Student: The target is an SCP domain-containing protein from Euthyneura: MGCFKSKPAKSAKGETSIKDFRNQTLKAHNERRKKHGVPALKLSSDLNNYAQQWADNLAKTGNIKHSDCTLKGAKIGENIASKWSSDGAVYTGEEVTEQWYREISKHNYSAESSTGSGHFTQVVWKESKQLGVGRAKDSTGKLIVVASYRPPGNVIGTFTKNVFPPK

The starting binder is a nanobody: QLQLVESGGGLVQAGGSMRLSCAASGTLSPPIMGWHRQAPGKQRELVARIAGKKTGYDDSVKGRFTISRDNTKNTVYLQMNSLKVEDTAVYYCAAEVYQGPDISYPEYYWGQGTQVTVSS

This is the structural model for those sequences.
């Protein structure tokens, strides 16, 4: 299989590096997780690589969908976001995290369900400890962000012990 | 609700031209439409995308393929020129529909696919 490394995605004018984007996304997650009384996430290099490979695949296929969500034989969690505008907008880690987090308004904390709020519940999932982040731009200029989480969130039967209202 | 109906596929000699059409019907008017293709043994891959006046193309088709849209007919076209055997694939029309500002990624609608076969 290919021994060739893929070229890094080119940053648009005004975009941060992938390293800075990953740190922005981590910071944004952890600010919100603190509001919900759950421990901070840490970046993980194998999750970063996984998320980046999936983001690159989505950019090539142009069909946004979840990956197999499996790394080293174990399930992981996944959030995906994309953005395409005529003005070449830039996507920040804060903006992406807020896009997922806004589903908080739809969440029912008494239910064992994330219907309509699954991106939010993964962001604040208590048992998730690690985060990986990938970012790509497809041939038409669409920005794609993938976040990977380990252990996975959104496990049926465990919502009420992992997702809490903000303090 | 959105339905996509493709037409225009078939057999063509290398170097030839072909035009694919995709008529969209239903209550939705998707802002983003495109063409994808799936060659034998490969995954479905993006060929071209259009939204308003903005277009984008995969590098393998730039200069040979042109995507266009007639909003009055709610129809998207793919003009394919200088066809190569490597262009042989099932071509799928796609629409990307965002349900609102809080939707993280689009819902995809697909046509049935149309076979394009380029003979040497």
């Amino acid at each position: 299989m290919g021994c060739f490394k893929s070229k890094p995605a080119k940053s648009a004018k005004g975009e941060t590096s992938i390293k800075d984007f990953r740190n922005q996304t981590l910071k944004a997650h952890n600010e919100r997780r603190k509001k919900h009384g759950v421990p901070a996430l840490k970046l993980s290099s194998d999750l970063n690589n996984y998320a980046q490979q999936w983001a690159d695949n989505l950019a090539k296929t142009g069909n946004i969908k979840h990956s197999d969500c499996t790394l080293k034989g174990a399930k992981i969690g996944e959030n995906i976001a994309s953005k395409w505008s005529s003005d070449g907008a830039v996507y920040t880690g804060e903006e992406v995290t807020e896009q997922w987090y806004r589903e908080i308004s739809k969440h029912n904390y008494s239910a064992e369900s994330s219907t309509g709020s699954g991106h939010f519940t993964q962001v604040v999932w208590k048992e998730s400890k690690q985060l990986g982040v990938g970012r790509a731009k497809d041939s038409t200029g669409k920005l794609i962000v993938v976040a990977s989480y380990r252990p996975p969130g959104n496990v049926i039967g465990t919502f009420t012990k992992n997702v809490f209202p903000p303090k | 609700q959105l339905q996509l109906v493709e037409s225009g596929g078939g057999l063509v000699q290398a170097g030839g031209s072909m035009r694919l059409s995709c008529a969209a019907s239903g209550t939705l008017s998707p802002p983003i439409m495109g063409w994808h293709r799936q060659a034998p043994g490969k995954q479905r891959e993006l060929v071209a995308r259009i939204a308003g006046k903005k277009t984008g193309y995969d590098d393998s088709v730039k200069g040979r393929f042109t995507i266009s849209r007639d909003n009055t007919k709610n129809t998207v076209y793919l003009q394919m020129n200088s066809l190569k055997v490597e262009d042989t694939a099932v071509y799928y029309c796609a629409a990307e529909v965002y349900q609102g500002p809080d939707i993280s990624y689009p819902e995809y609608y697909w046509g049935q696919g149309t076979q394009v076969t380029v003979s040497s």

Where do they meet?

Tutor: The binder's framework lies against target residues Asn57 to Asn63, where a helix runs into a loop. CDR2 meets the target's Trp84 and Asp138 to Thr140, while CDR3 reaches its Ile64, Gln99, Lys142 and the strand around Ser82. Numbering is sequential along each chain, with no antibody scheme. All structures and binding effects here are computed, not measured.

Student: Taking the start as our working design, would the p.Arg49Gly variant bind more weakly or more strongly?

Tutor: More weakly, the prediction says. Arg49 in CDR2 forms a salt bridge with the target's Asp138, hydrogen-bonds to its Thr140 and rests against its Trp84. Glycine has no side chain to do any of this, which probably explains the loss, though the variant has no reliably modelled pose.

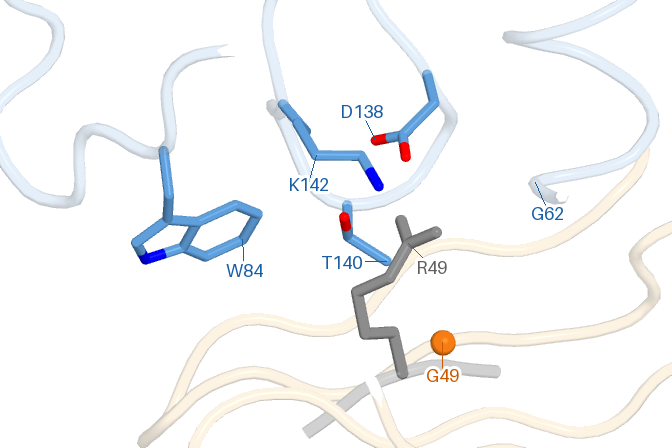
The binder's p.Arg49Gly site, with the old side chain gray, the new residue orange and target residues, including Trp84, Asp138 and Thr140, blue. In every panel, a dashed line is a polar contact in that particular model; the description keeps to bonds found in a majority of the models.

Student: Where does p.Lys54Glu belong: stronger binder, weaker binder or no change?

Tutor: Weaker binder, as modelled. Lys54 in CDR2 lies against the target's Trp84 and Ser86. Glutamate is shorter and oppositely charged, so it may suit that aromatic ring and loop less well, but its placement is uncertain.

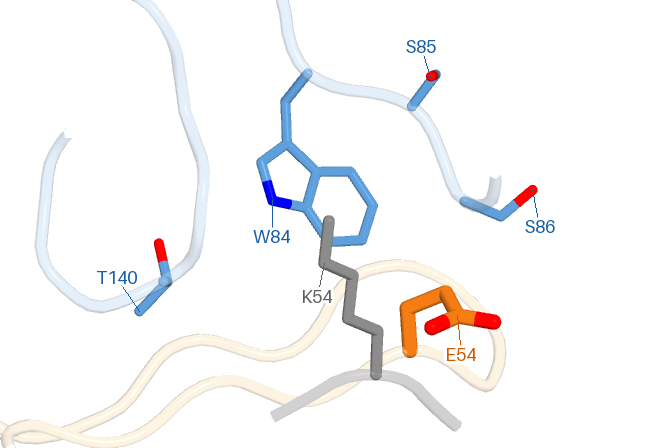
The p.Lys54Glu edit beside target Trp84, Ser85 and Ser86.

Student: After p.Tyr108Thr, does the binder attach better?

Tutor: No, it is predicted to attach less well. Tyr108 in CDR3 covers the target's Gly62 to Ile64 loop, hydrogen-bonding to that backbone and to target Lys142. No dependable pose emerges with threonine, which is presumably too short to span both.

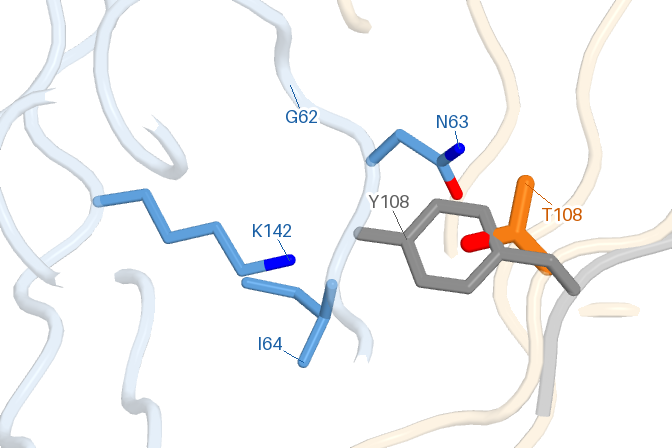
The p.Tyr108Thr edit with target Gly62, Asn63, Ile64 and Lys142.

Student: Does p.Asp58Thr reduce binding?

Tutor: No, predicted binding holds about level. Asp58 in CDR2 only grazes target Ser139, and threonine makes no lasting contact. Elsewhere, binder Glu45 loses its salt bridge to target Lys60, at no evident cost. With nothing gained, the working design stays unchanged.

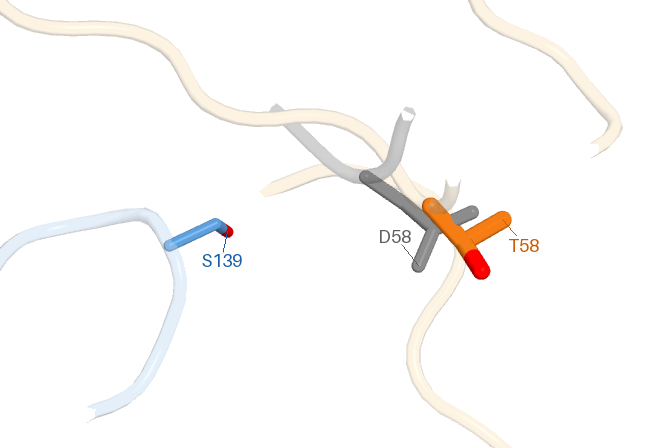
The p.Asp58Thr edit near target Ser139.

Student: Would p.Ile32Met/p.Arg49Tyr/p.Glu96Gln bind more weakly than the working design, or more strongly?

Tutor: Weaker binding is expected. Ile32 in CDR1 touches target Trp84, while Arg49 and CDR3's Glu96 pair with target Asp138 and Lys142, respectively. The edits remove the binder's charge from both salt bridges, a plausible cost, but the pose is unresolved and the effects are mixed together.

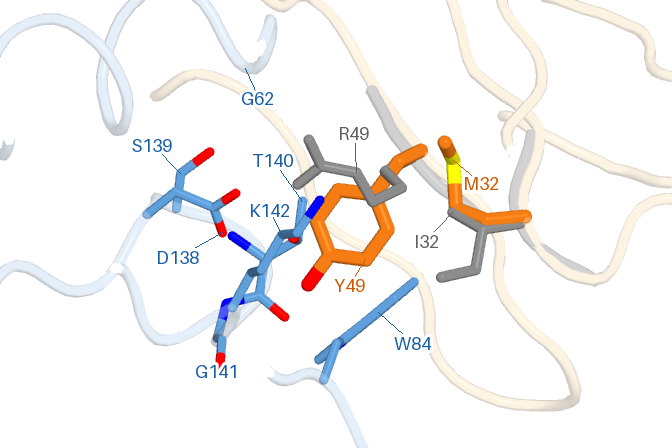
The p.Arg49Tyr and p.Ile32Met edits, laid onto the working design's pose, near target Trp84, Asp138 and Lys142.

Student: Sort p.Arg49Tyr alone: stronger, weaker or unchanged?

Tutor: Weaker by prediction, again without a trustworthy pose. Tyrosine offers bulk and a hydroxyl but no positive charge for target Asp138. Since glycine also loses ground here, the salt bridge probably matters.

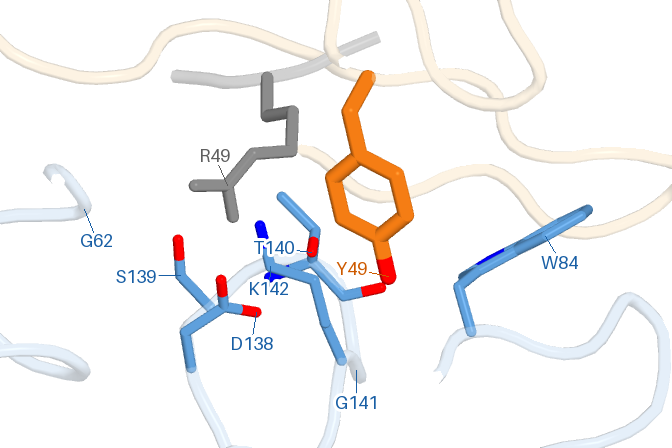
The p.Arg49Tyr edit with target Trp84, Asp138 and Thr140.

Student: Does the binder attach better after p.Ser104Gly?

Tutor: Yes, it is predicted to attach better, and the edit joins the working design. Ser104 in CDR3 sits against target Ala81 and makes a backbone-to-backbone hydrogen bond with target Ser82. Glycine keeps that bond and adds another to Ser82, while binder Tyr105 gains packing against target Lys65 and His66. Dropping the side chain may let the loop settle against the strand, although binder Ile32 loses touch with target Trp84.

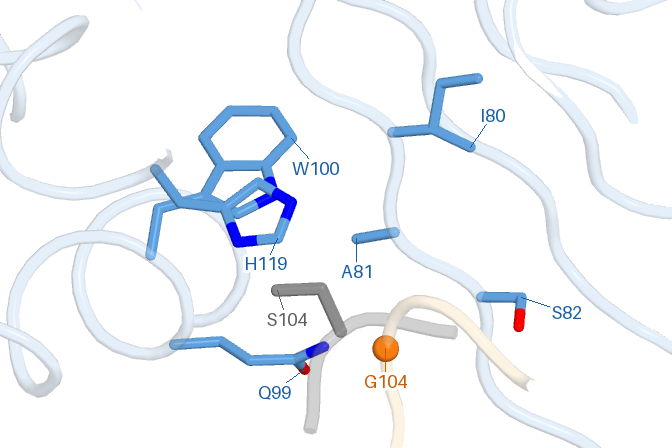
The p.Ser104Gly edit beside target Ile80, Ala81 and Ser82.

Student: Does p.Ala51Gly/p.Thr55Ser/p.Ile103Val reduce binding?

Tutor: No, it increases predicted binding, and all three edits carry forward. In CDR2, Gly51 gives up most of alanine's contact with target Trp84, which residue 55 only brushes before and after. In CDR3, Val103 keeps isoleucine's packing against target Lys83 and also leans on target Gln99. Binder Ile32 returns to Trp84 as well. No single edit can take the credit.

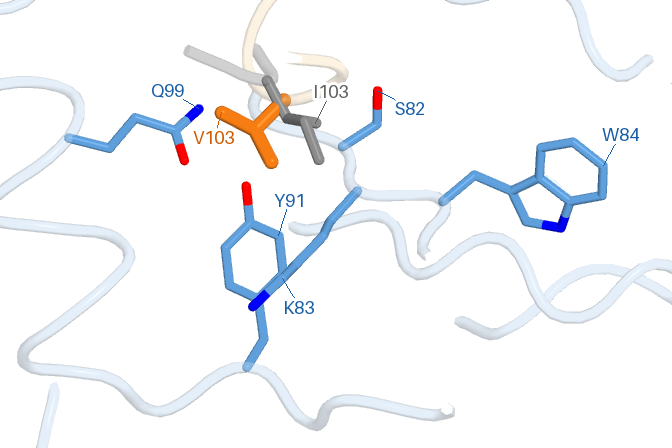
The p.Ile103Val edit with target Lys83 and Gln99.

Student: Would p.Gly51Pro/p.Gly56Phe/p.Asp102Ser weaken or strengthen binding?

Tutor: Weaken it greatly, according to the prediction. CDR2's Gly51 and Gly56 and CDR3's Asp102 only skim the target around Trp84, so lost contacts explain little, and the variant cannot be placed with confidence. Proline or phenylalanine in place of glycine might distort CDR2.

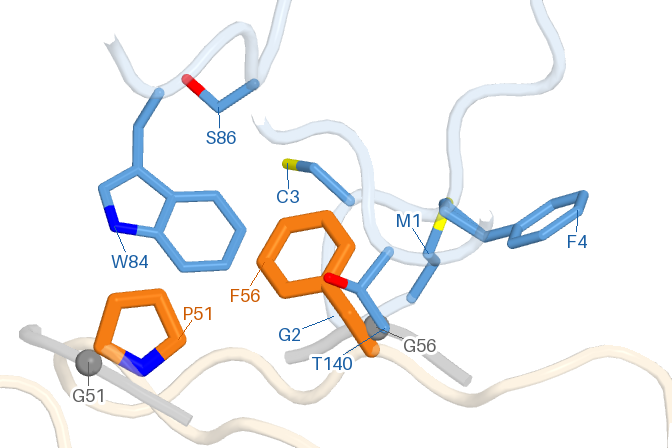
The p.Gly56Phe and p.Gly51Pro edits with target residues including Trp84, Ser86 and Thr140.

Student: Which bin takes p.Val103Leu/p.Pro106Gly/p.Tyr108Thr: stronger, weaker or no change?

Tutor: Far weaker, as computed, with no settled pose. Val103 contacts target Lys83 and Gln99, and both Pro106 and Tyr108 rest on target Ile64. The threonine edit is already unfavorable alone in the starting design, and exchanging rigid proline for glycine may loosen CDR3 further.

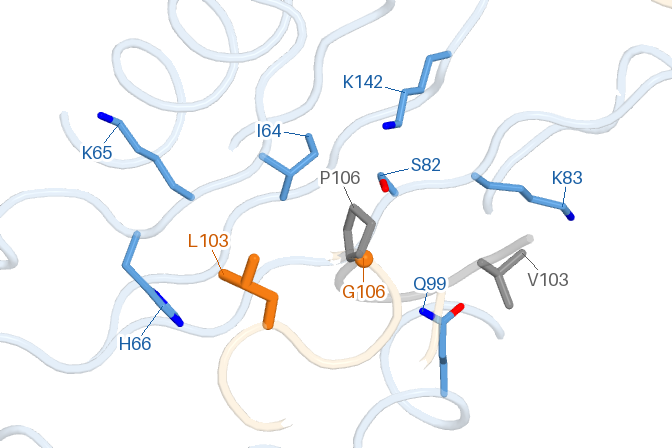
The p.Val103Leu and p.Pro106Gly edits, laid onto the working design's pose, near target Ile64, Lys83 and Gln99.

Student: With p.Gly51Tyr, is attachment better than before?

Tutor: No, modelled attachment is much worse. Tyrosine packs against target Trp84, which glycine hardly reaches, but binder Lys54 loses a hydrogen bond to the backbone of target Ser85, and binder Val103 leaves target Gln99. The large ring seems to gain its contact by displacing others.

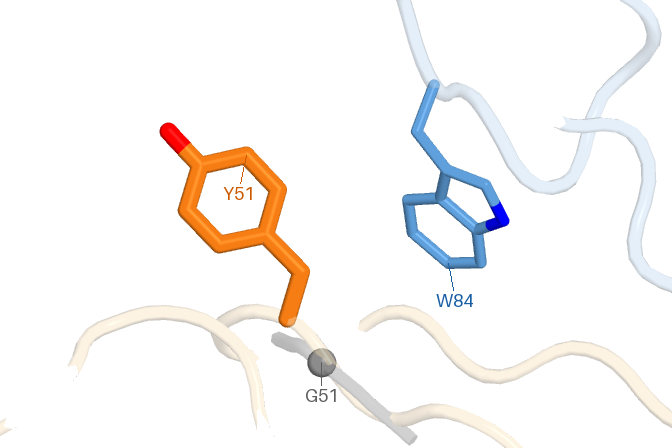
The p.Gly51Tyr edit beside target Trp84.

Student: Does p.Tyr98Ile reduce binding?

Tutor: Yes, it reduces predicted binding. Tyr98 in CDR3 hydrogen-bonds to target Ser82 and Lys142. Isoleucine makes no consistent target contact, probably because it lacks both the reach and the hydroxyl.

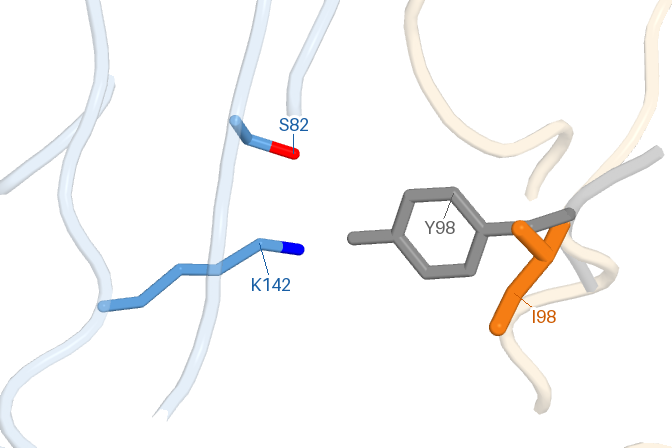
The p.Tyr98Ile edit with target Ser82 and Lys142.

Student: Would the p.Pro106Gln variant be weaker or stronger?

Tutor: Much weaker, the prediction suggests. Pro106 lays its nonpolar ring against target Ile64 and restricts the CDR3 backbone. Flexible, polar glutamine may serve neither purpose, though there is no reliable pose to confirm that.

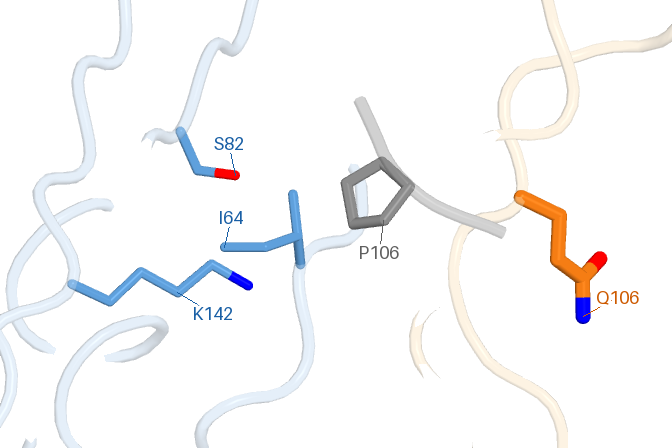
The p.Pro106Gln edit, laid onto the working design's pose, near target Ile64, Ser82 and Lys142.

Student: Is p.Gly56Gln a stronger binder, a weaker one or no different?

Tutor: A far weaker one, as modelled. Gly56 lightly touches target Trp84 and Thr140, whereas glutamine meets target Ser139 and hydrogen-bonds to the backbone of target Ala59 and Lys60. Meanwhile, framework residues His36, Gln43 and Glu45 lose contacts with target Lys60 and Thr61. This suggests that the binder shifts to accommodate the side chain.

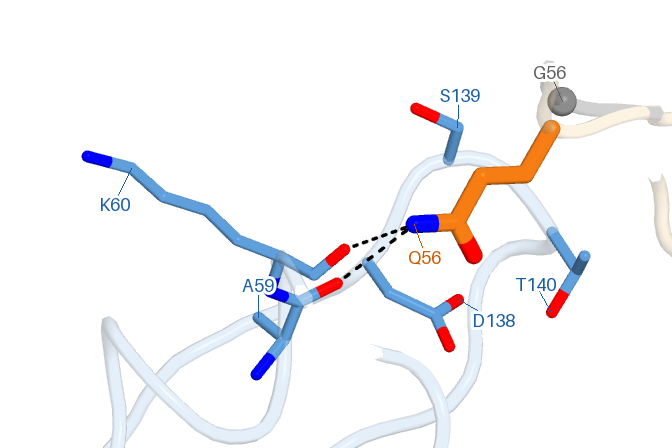
The p.Gly56Gln edit, with the old binder laid onto the new pose, near target Ala59, Lys60 and Ser139.

Student: Does p.Val103Ser make the binder attach better?

Tutor: Yes, it is predicted to attach far better, and the edit enters the working design. Valine's packing against target Lys83 and Gln99 gives way to a hydrogen bond from serine's backbone to Gln99. Binder Asp102 gains its own backbone bond to Gln99 and contact with target Arg102, and binder Gln43 regains a hydrogen bond to target Asn57. The new bonds to Gln99 use the binder's backbone, so the small polar residue may help mainly by letting the loop reposition.

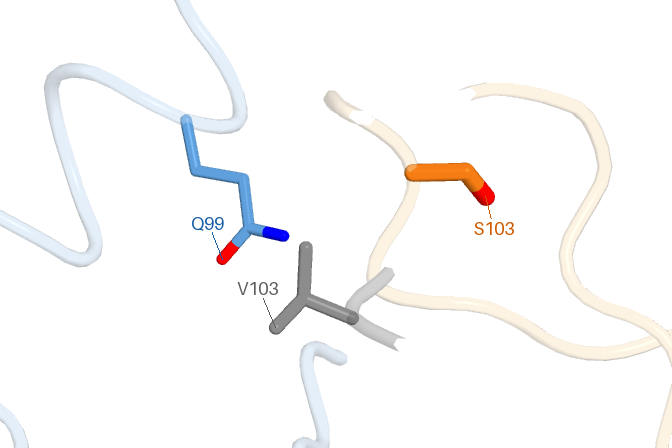
The p.Val103Ser edit, with the old binder laid onto the new pose, beside target Gln99.

Student: Does p.Tyr98Asp reduce binding?

Tutor: Yes, computed binding falls sharply. Aspartate might look like a partner for target Lys142, yet it makes no stable contact, and tyrosine's bonds to target Ser82 and Lys142 vanish. Binder Asp102 and Gly104 also lose backbone bonds to the target. As with isoleucine, reach appears to be lacking.

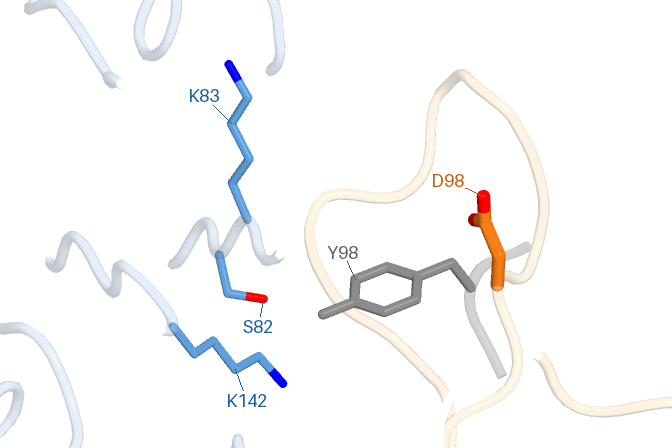
The p.Tyr98Asp edit with target Ser82, Lys83 and Lys142.

Student: Would p.Gly104Tyr bind more weakly or more strongly?

Tutor: Far more weakly, by prediction. Tyrosine retains glycine's bonds to target Ser82 and adds packing against target Ala81 and Gln99. However, binder Asp102 and Ser103 both lose their backbone bonds to Gln99. With glycine also outranking serine, this spot seems to suit having no side chain.

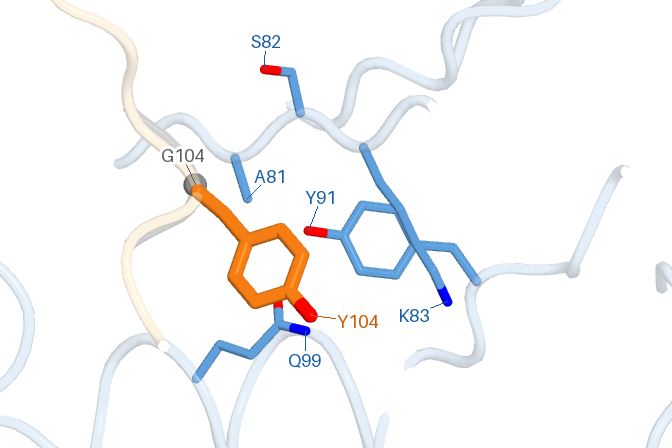
The p.Gly104Tyr edit among target Ala81, Ser82 and Gln99.

Student: How does p.Lys54Ile sort: stronger, weaker or unchanged?

Tutor: Much weaker, as predicted. Isoleucine still lies against target Trp84 and Ser86 but loses lysine's packing against target Ser85 and the hydrogen bond to its backbone. Glutamate cannot donate that bond either, so a long side chain ending in a donor probably fits best.

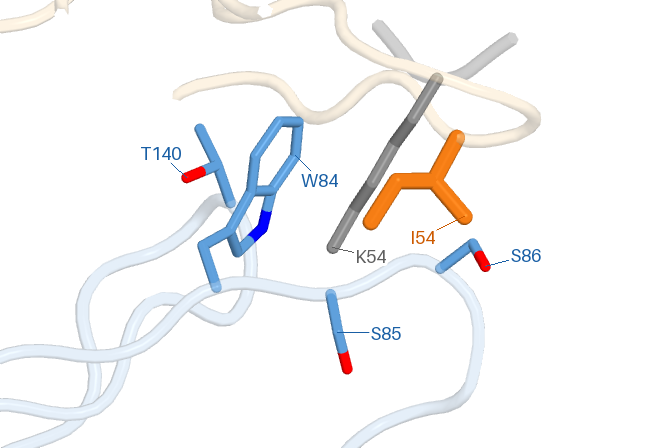
The p.Lys54Ile edit beside target Trp84, Ser85 and Ser86.

Student: Which design ranks highest overall?

Tutor: The one carrying p.Ala51Gly/p.Thr55Ser/p.Ile103Ser/p.Ser104Gly, predicted to bind far better than the start: QLQLVESGGGLVQAGGSMRLSCAASGTLSPPIMGWHRQAPGKQRELVARIGGKKSGYDDSVKGRFTISRDNTKNTVYLQMNSLKVEDTAVYYCAAEVYQGPDSGYPEYYWGQGTQVTVSS

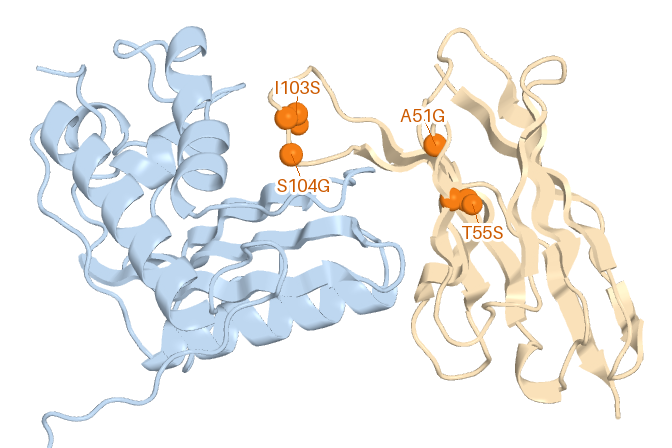
The whole final complex, with the target pale blue, the binder pale orange and side chains that differ from the start as orange spheres.

Student: What does this target want from a binder?

Tutor: The predictions favor long, positively charged side chains in CDR2: Arg49 for target Asp138, and Lys54 for the target's Trp84 to Ser86 loop. In CDR3 they favor Tyr98 and Tyr108, which hydrogen-bond to target Lys142, and Pro106 against target Ile64. Binder Glu96, Tyr105 and the framework supply further contacts, though no variant tests them separately.

Around these anchors, the predictions favor small binder residues: Ser103 and Gly104, whose backbones bond to target Gln99 and Ser82, and glycine at 51 and 56. They argue against shortening the anchors, removing their charges or hydrogen-bonding tips, and adding bulk at 51, 56 or 104, where a larger side chain gains contacts of its own while others are lost.